The site on the surface-adhesin protein E-like domain-containing protein from Nitrosomonadaceae posed a mixed chemical problem. Its strands presented aliphatic and aromatic side chains among polar ones, while the flanking loops and helices carried many acidic groups. A binder, here a nanobody, had to cover nonpolar surface without stripping water from polar groups and leaving them unpaired. All structures and binding effects described here were inferred by computation, and none was observed experimentally.

Target sequence: MRKIVLMILLTLVNSNAVAEWTQVGSKNQETDLTLYVDYETIQKKDDNARMWSLVDFETMQEEKTEPFSAKTHHEYECKNEKIKQLFYSLYNESMGGGTMTYSNSDAHEWASVLHKSQDEVLLKIACGKQI

Starting nanobody sequence: QVQLVESGGGLVQAGGSLRLSCAASGFIVSDYRMYWYRQAPGKEREWVAAIFALISSTEYADSVKGRFTISRDNAKNTVYLQMNSLKPEDTAVYYCYVRLKGRYWGQGTQVTVSA

This is the structural model for those sequences.
Amino acid sequence: MRKIVLMILLTLVNSNAVAEWTQVGSKNQETDLTLYVDYETIQKKDDNARMWSLVDFETMQEEKTEPFSAKTHHEYECKNEKIKQLFYSLYNESMGGGTMTYSNSDAHEWASVLHKSQDEVLLKIACGKQI
Amino acid sequence: QVQLVESGGGLVQAGGSLRLSCAASGFIVSDYRMYWYRQAPGKEREWVAAIFALISSTEYADSVKGRFTISRDNAKNTVYLQMNSLKPEDTAVYYCYVRLKGRYWGQGTQVTVSA
């Protein structure tokens, strides 16, 4: 009971907001997904940055798949243009809605960020580079 | 022009391993969900594995779970299927597949697993 009251107080003091998703990398012409970032989650340290993003997957009739969306946490190496996945969680509704169906926090390897990719959009945002 | 070219198939003894490659052109592989399918003689084409766009999440058909691993190399714009502990039942033509605004298949690569 007292722990519930403490959670309420923290919400009132810190405005424990649900993530503020801003759409980025809008590429409706070539892809079945919509990409969002939470600008308030950007953390920079030396040449690296971390940021939360959300991928909202579009479902096609004949290739209907779950999940409908994913929240992701990545680290970016800004000069070498690399990305490393730190965490993801999958949801059975759009925009991180519904039920979390899976999550993964295993260590992942650094991968190249290709020019003109969706990952490049994310890297430029997290690293404070022009689009 | 979207193209998918599979390679790495061949003849292998049961219990052996092969790695298939799917070299893609005309699109960036990491921006799309990528799939492997297979078709055995006299059977319908069946889904084998998928890797999600932008994240490392993967899915597998029950028949290959724990033996097969799908992955991608962003720098080479290539998707792989590592096949371990191969069984005669894995004998099939393996196809790479992507859905953009259209559906695109590779030409396939033959995998034959001998007893």
């Amino acid at each position: 009971m007292r722990k519930i009251v403490l959670m309420i107080l923290l919400t009132l003091v810190n405005s424990n907001a649900v993530a503020e998703w801003t759409q980025v990398g809008s590429k409706n012409q070539e892809t079945d997904l919509t990409l969002y970032v939470d600008y308030e989650t950007i953390q920079k340290k030396d040449d690296n940055a971390r940021m939360w993003s959300l991928v909202d997957f579009e479902t096609m009739q004949e290739e209907k798949t779950e999940p409908f969306s994913a929240k992701t946490h990545h680290e970016y190496e800004c000069k070498n243009e690399k990305i490393k996945q730190l965490f993801y969680s999958l949801y059975n509704e759009s925009m991180g809605g519904g039920t979390m169906t899976y999550s993964n926090s295993d260590a992942h390897e650094w991968a190249s960020v290709l020019h003109k990719s969706q990952d490049e959009v994310l890297l430029k945002i997290a690293c404070g580079k022009q689009i | 022009q979207v193209q998918l070219v599979e390679s790495g198939g061949g003849l292998v003894q049961a219990g052996g391993s092969l790695r298939l490659s799917c070299a893609a052109s005309g699109f960036i592989v990491s921006d799309y969900r990528m799939y492997w399918y297979r078709q055995a003689p006299g059977k319908e084409r069946e889904w084998v594995a998928a890797i999600f766009a932008l994240i490392s999440s993967t899915e597998y058909a029950d028949s290959v779970k724990g033996r097969f691993t799908i992955s991608r190399d962003n720098a080479k714009n290539t998707v792989y299927l590592q096949m371990n502990s191969l069984k005669p039942e894995d004998t099939a033509v393996y196809y790479c597949y992507v859905r953009l605004k259209g559906r695109y298949w590779g030409q396939g690569t033959q995998v034959t697993v001998s007893a």

Residues were numbered sequentially along each chain, rather than by an antibody convention. In the starting model, binder CDR2 residues F52, L54, I55, S56 and S57 lay against the target strands. CDR1 reached target E30, T31 and K116 to Q118, while R99 and R103 of CDR3 formed salt bridges with target D32 and E62, respectively. Each variant was made by editing the best nanobody so far, termed the parent.

The CDR1 variant I28R/D31N underperformed the parent in silico by a wide margin. Binder I28 had rested on target K116 and S117, and binder D31 had hydrogen-bonded to the backbone of target Q118. The variant could not be placed reliably, so its contacts were unknown. Adding a positive charge and removing a negative one near target K116 may have been unfavorable.

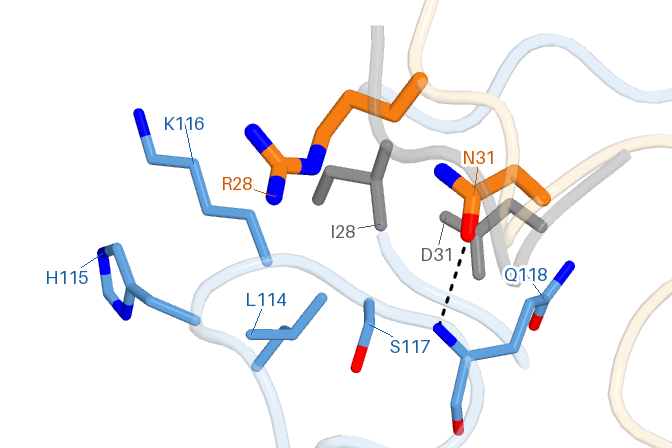
Binder edits I28R and D31N beside target K116, S117 and Q118, with old side chains in gray, new ones in orange and target residues in blue. Each close-up shows one of several predicted models, with close polar atoms joined by dashes; some don't hold up in repeat predictions, and the text doesn't count them.

Combining F52Y and I55T in CDR2 gave a variant that underperformed in silico. Binder Y52 retained the phenylalanine's contacts with target F57 and P67 and added E66. Binder T55 stayed on target T72, reached V55 and made a backbone hydrogen bond to Q85. Although binder R33 and Y35 gained contacts, the side chain of binder S56 lost its bonds to target Q85 and H108. That loss, or the cost of burying new hydroxyl groups, may have outweighed the gains.

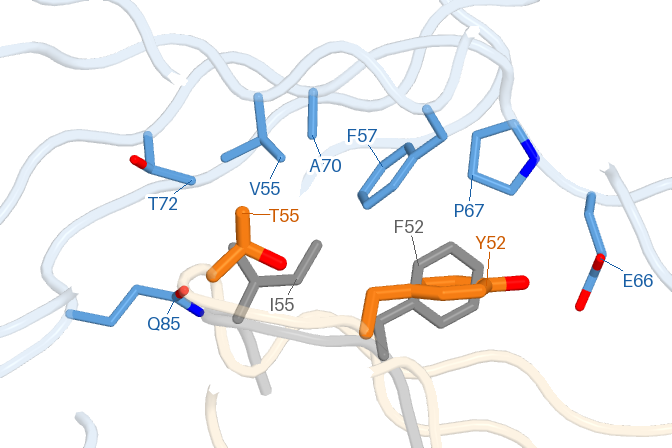
Binder edits F52Y and I55T with target V55, F57, E66, P67, T72 and Q85.

With I55A in CDR2 and R99G in CDR3, the nanobody greatly underperformed the parent in silico. Binder I55 had touched target T72, while R99 had paired with target D32 and lain against M60. No dependable binding mode emerged. The truncations removed both nonpolar bulk and a complementary charge, and their effects could not be separated.

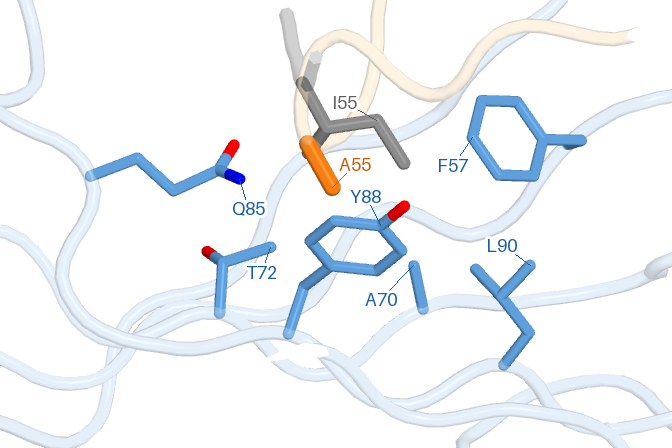
Binder edit I55A, superimposed on the parent's pose, among target F57, A70, T72, Y88 and L90.

The single CDR2 edit L54Y underperformed severely in silico. Like the leucine, the tyrosine contacted target L33, V55 and Q118, and it added a backbone hydrogen bond to target H74. Elsewhere, binder R99 exchanged target D32 for E62 as its salt-bridge partner. These contacts did not readily explain so large a decline, although a long, rigid phenol may have fitted this aliphatic patch less well than leucine.

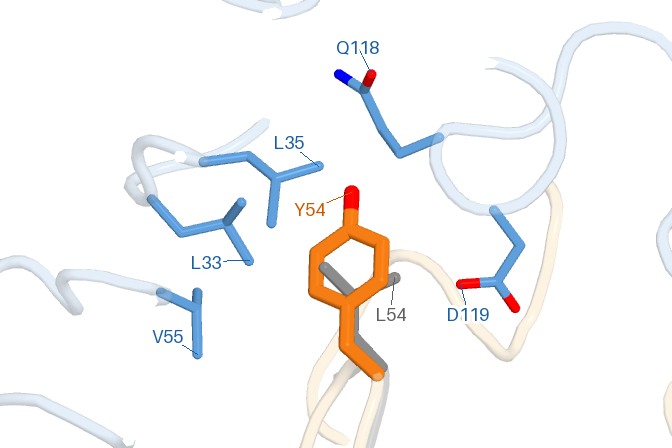
Binder edit L54Y with target L33, L35, V55 and Q118.

The variant carrying D31L and Y32F in CDR1 markedly underperformed in silico. In the parent, binder D31 and Y32 had hydrogen-bonded to the target backbone at Q118 and E30, respectively. Neither new side chain could form such a bond, which may explain why no reliable pose was obtained.

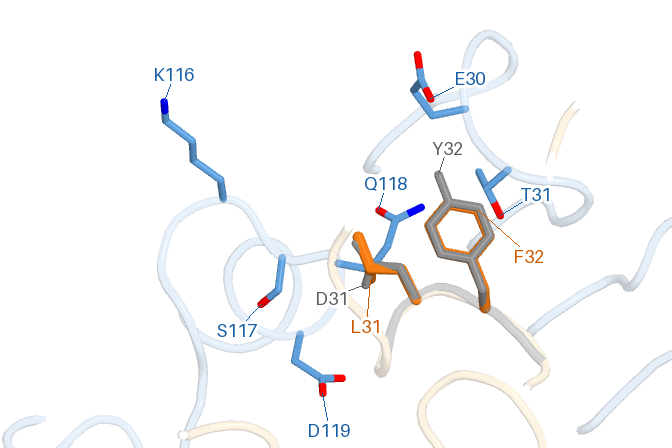
Binder edits D31L and Y32F, superimposed on the parent's pose, near target E30, T31, S117 and Q118.

Pairing Y32M in CDR1 with S56V in CDR2 roughly matched the parent in silico, and the parent was retained. Binder M32 kept contact with target T31 but lost the tyrosine's bond to E30. Binder V56 preserved the backbone bond to target Q85 and replaced the serine's side-chain bonds to Q85 and H108 with packing. Binder W47 gained target K64, whereas R103 lost its salt bridge and R99 left target M60. Gains and losses may have offset each other.

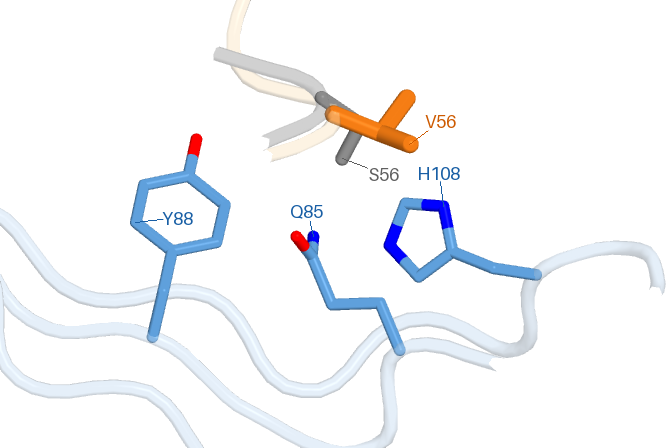
Binder edit S56V with target Q85, Y88 and H108.

S57Y, alone in CDR2, outperformed the parent in silico and was carried forward. The serine had touched only target Y88, whereas the tyrosine extended across target P67, Y88, L90 and Y102. The ring probably helped by covering nonpolar surface beyond the reach of a short side chain.

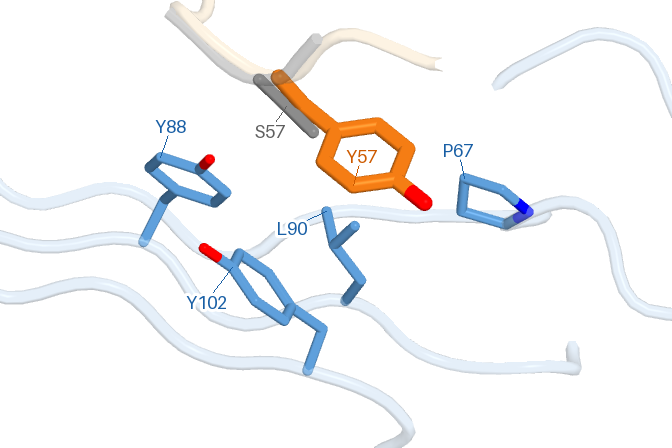
Binder edit S57Y with target P67, Y88, L90 and Y102.

Adding I28L and Y35W in CDR1 produced a variant that outperformed in silico and became the parent. Binder L28 kept target S117 but gave up K116. Binder Y35 had only grazed target E62, whereas W35 lay against target E63 and T65. Binder R33 and framework Y37 gained hydrogen bonds to the target backbone at E58 and E62, respectively, and framework W47 met target K64. Broader engagement of this acidic segment was a plausible cause, although neither edit was tested alone.

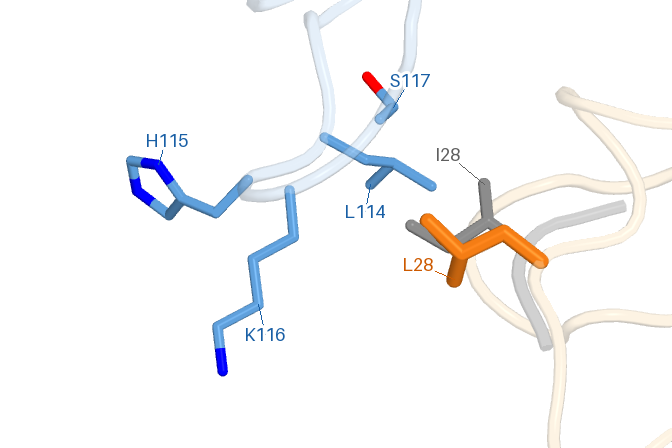
Binder edit I28L beside target L114, H115, K116 and S117.

In CDR2, F52W together with Y57S strongly underperformed the parent in silico. Binder W52 reached the same target residues as the phenylalanine, namely F57, T65 and P67. Binder S57 kept target Y88 but relinquished P67, L90 and Y102. Binder R33, W35 and Y37 also lost contacts along the acidic segment. Removing the tyrosine presumably undid its earlier benefit, and the bulkier indole may have displaced neighboring residues.

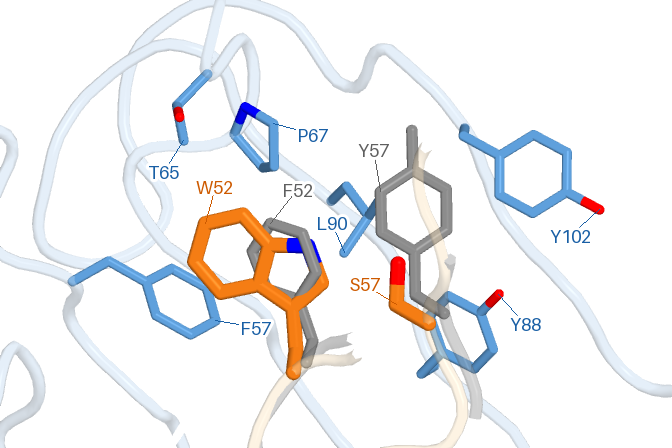
Binder edits F52W and Y57S with target F57, T65, P67, Y88, L90 and Y102.

The adjacent CDR2 edits S56D and Y57N underperformed by a large margin in silico. Binder D56 remained bonded to target H108 and, through its backbone, to Q85, but lost the serine's side-chain bond to Q85 and backbone bond to Y88. Binder N57 hydrogen-bonded to target Y88 without covering P67, L90 or Y102, and binder R33 and W35 lost contact with target T65. The new polar bond apparently could not compensate for these losses.

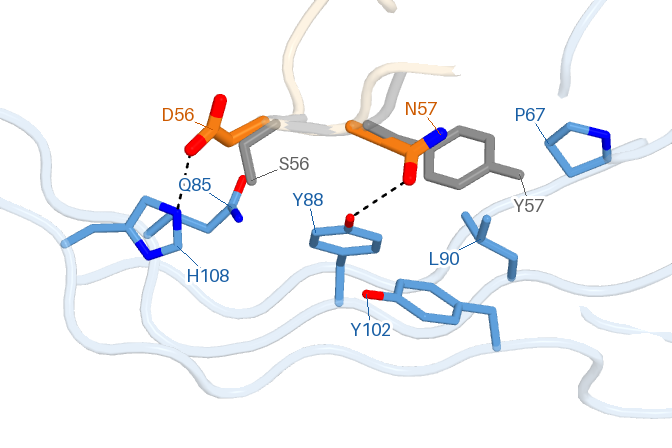
Binder edits S56D and Y57N with target P67, Q85, Y88, L90, Y102 and H108.

With I55F in CDR2 and R103K in CDR3, the variant outperformed the parent in silico, and both edits were kept. Binder I55 had contacted target T72 and Y88, and the phenylalanine additionally reached target F57, A70 and L90. Binder K103 preserved the salt bridge to target E62, while binder L54 gained a backbone hydrogen bond to target H74. Fuller packing against the strands was a likely explanation, though a contribution from the lysine could not be excluded.

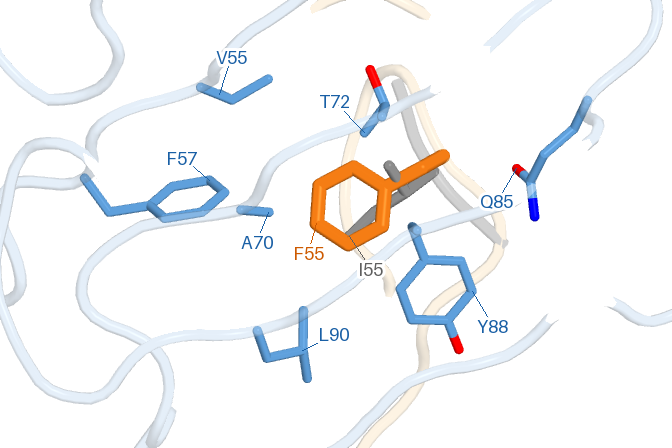
Binder edit I55F among target F57, A70, T72, Y88 and L90.

L28Y in CDR1, combined with E59S in CDR2, underperformed in silico. Binder Y28 retained target S117 and added contact with K116 and a bond to the H115 backbone. Binder E59, however, had lain against target T65 and E66 and bonded to the E66 backbone, whereas the serine made no persistent contact. Binder R33 shifted its polar contacts from target E58, T59 and T65 to M60 and E66. Disruption along this segment may have outweighed the tyrosine's additions.

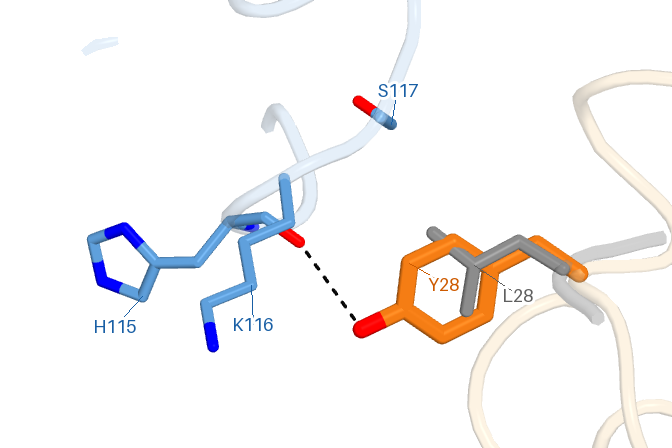
Binder edit L28Y with target H115, K116 and S117.

The CDR2 variant F55I/S56D underperformed the parent in silico. Binder I55 held target T72 and Y88 but no longer reached F57, A70 or L90. Binder D56 bonded to target Y88 and H108 while losing the serine's bonds to Q85, and binder R33 and W35 also lost hydrogen bonds. Reduced packing and the cost of desolvating a carboxylate were both plausible causes.

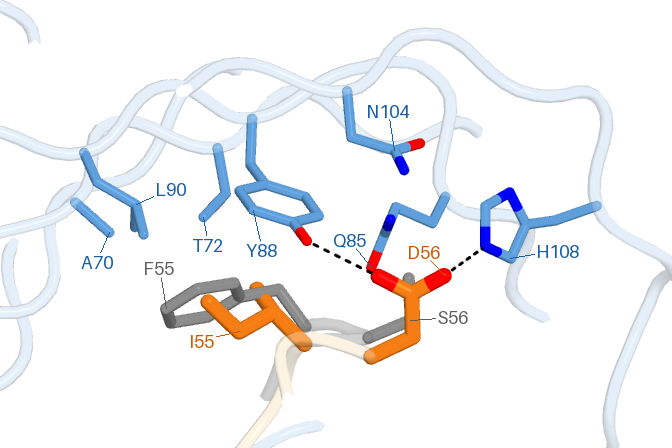
Binder edits F55I and S56D with target A70, T72, Q85, Y88, L90 and H108.

On its own, the CDR1 charge reversal D31K greatly underperformed in silico. The aspartate had contacted target S117 and Q118 and bonded to the Q118 backbone, but the lysine variant yielded no trustworthy placement. Together with the paired variants containing asparagine or leucine here, this suggested a preference for a short, negatively charged hydrogen-bond acceptor.

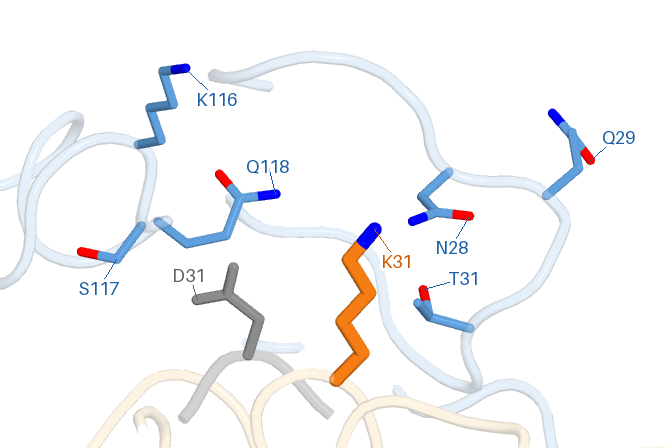
Binder edit D31K near target Q29, T31, K116, S117 and Q118.

W35Y in CDR1 and F52L in CDR2 together underperformed the parent in silico. Binder W35 had covered target E63 and T65 and bonded to the E63 backbone, whereas the tyrosine touched E62 and bonded to E66. Binder L52 retained target F57 and P67 but exchanged T65 for L90. Binder R33 left target F57, E58 and T59 for a salt bridge with E66. The smaller side chains may have supported this network less well.

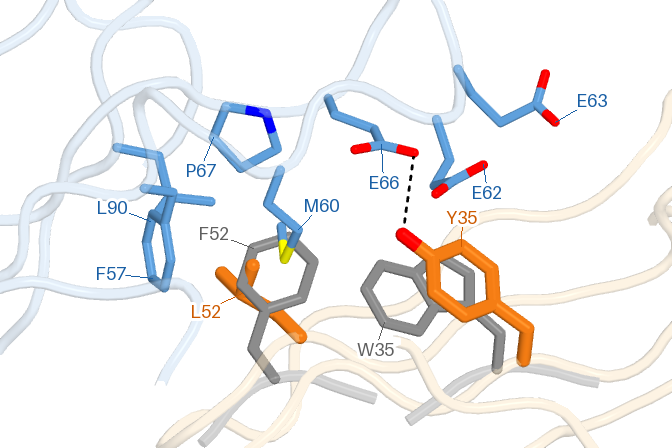
Binder edits W35Y and F52L with target F57, E62, E63, E66, P67 and L90.

The best design overall carried I28L, Y35W, I55F, S57Y and R103K. It far outperformed the starting nanobody in silico, and its interface was predicted with confidence.

Final nanobody sequence: QVQLVESGGGLVQAGGSLRLSCAASGFLVSDYRMWWYRQAPGKEREWVAAIFALFSYTEYADSVKGRFTISRDNAKNTVYLQMNSLKPEDTAVYYCYVRLKGKYWGQGTQVTVSA

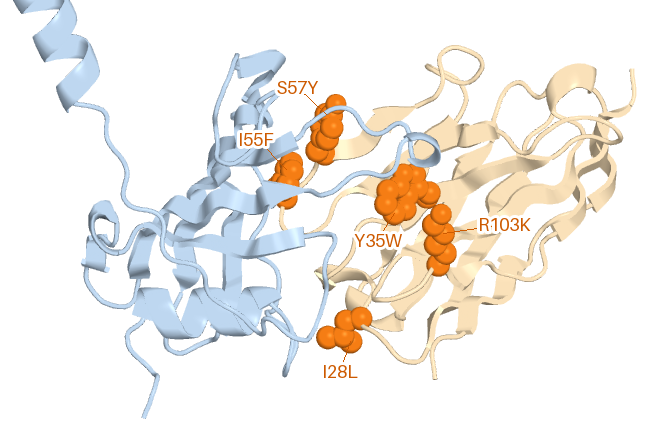
The whole final complex, with the target in pale blue, the binder in pale orange and side chains that differ from the start as orange spheres.

The predictions favored a binder that covered the target strands with aromatic rings and met the surrounding segments with specific polar contacts. Tyrosine at binder position 57, over target P67, Y88 and L90, had the most direct support, while binder F55 and W35 were supported only through paired edits. Size alone was insufficient, since leucine was strongly preferred to tyrosine at binder position 54 and no variant replacing F52 improved on its parent.

Around this core, the favored binder kept D31 at the backbone of target Q118, R33 and E59 bonded along the acidic segment, and positive charges at positions 99 and 103 facing target D32, E62 and E63. Binder positions 32 and 56 jointly tolerated methionine and valine. The predictions argued against replacing binder D31 and, on the evidence of paired edits, against aspartate at 56, truncation at 59 or 99, and small side chains at 55 or 57.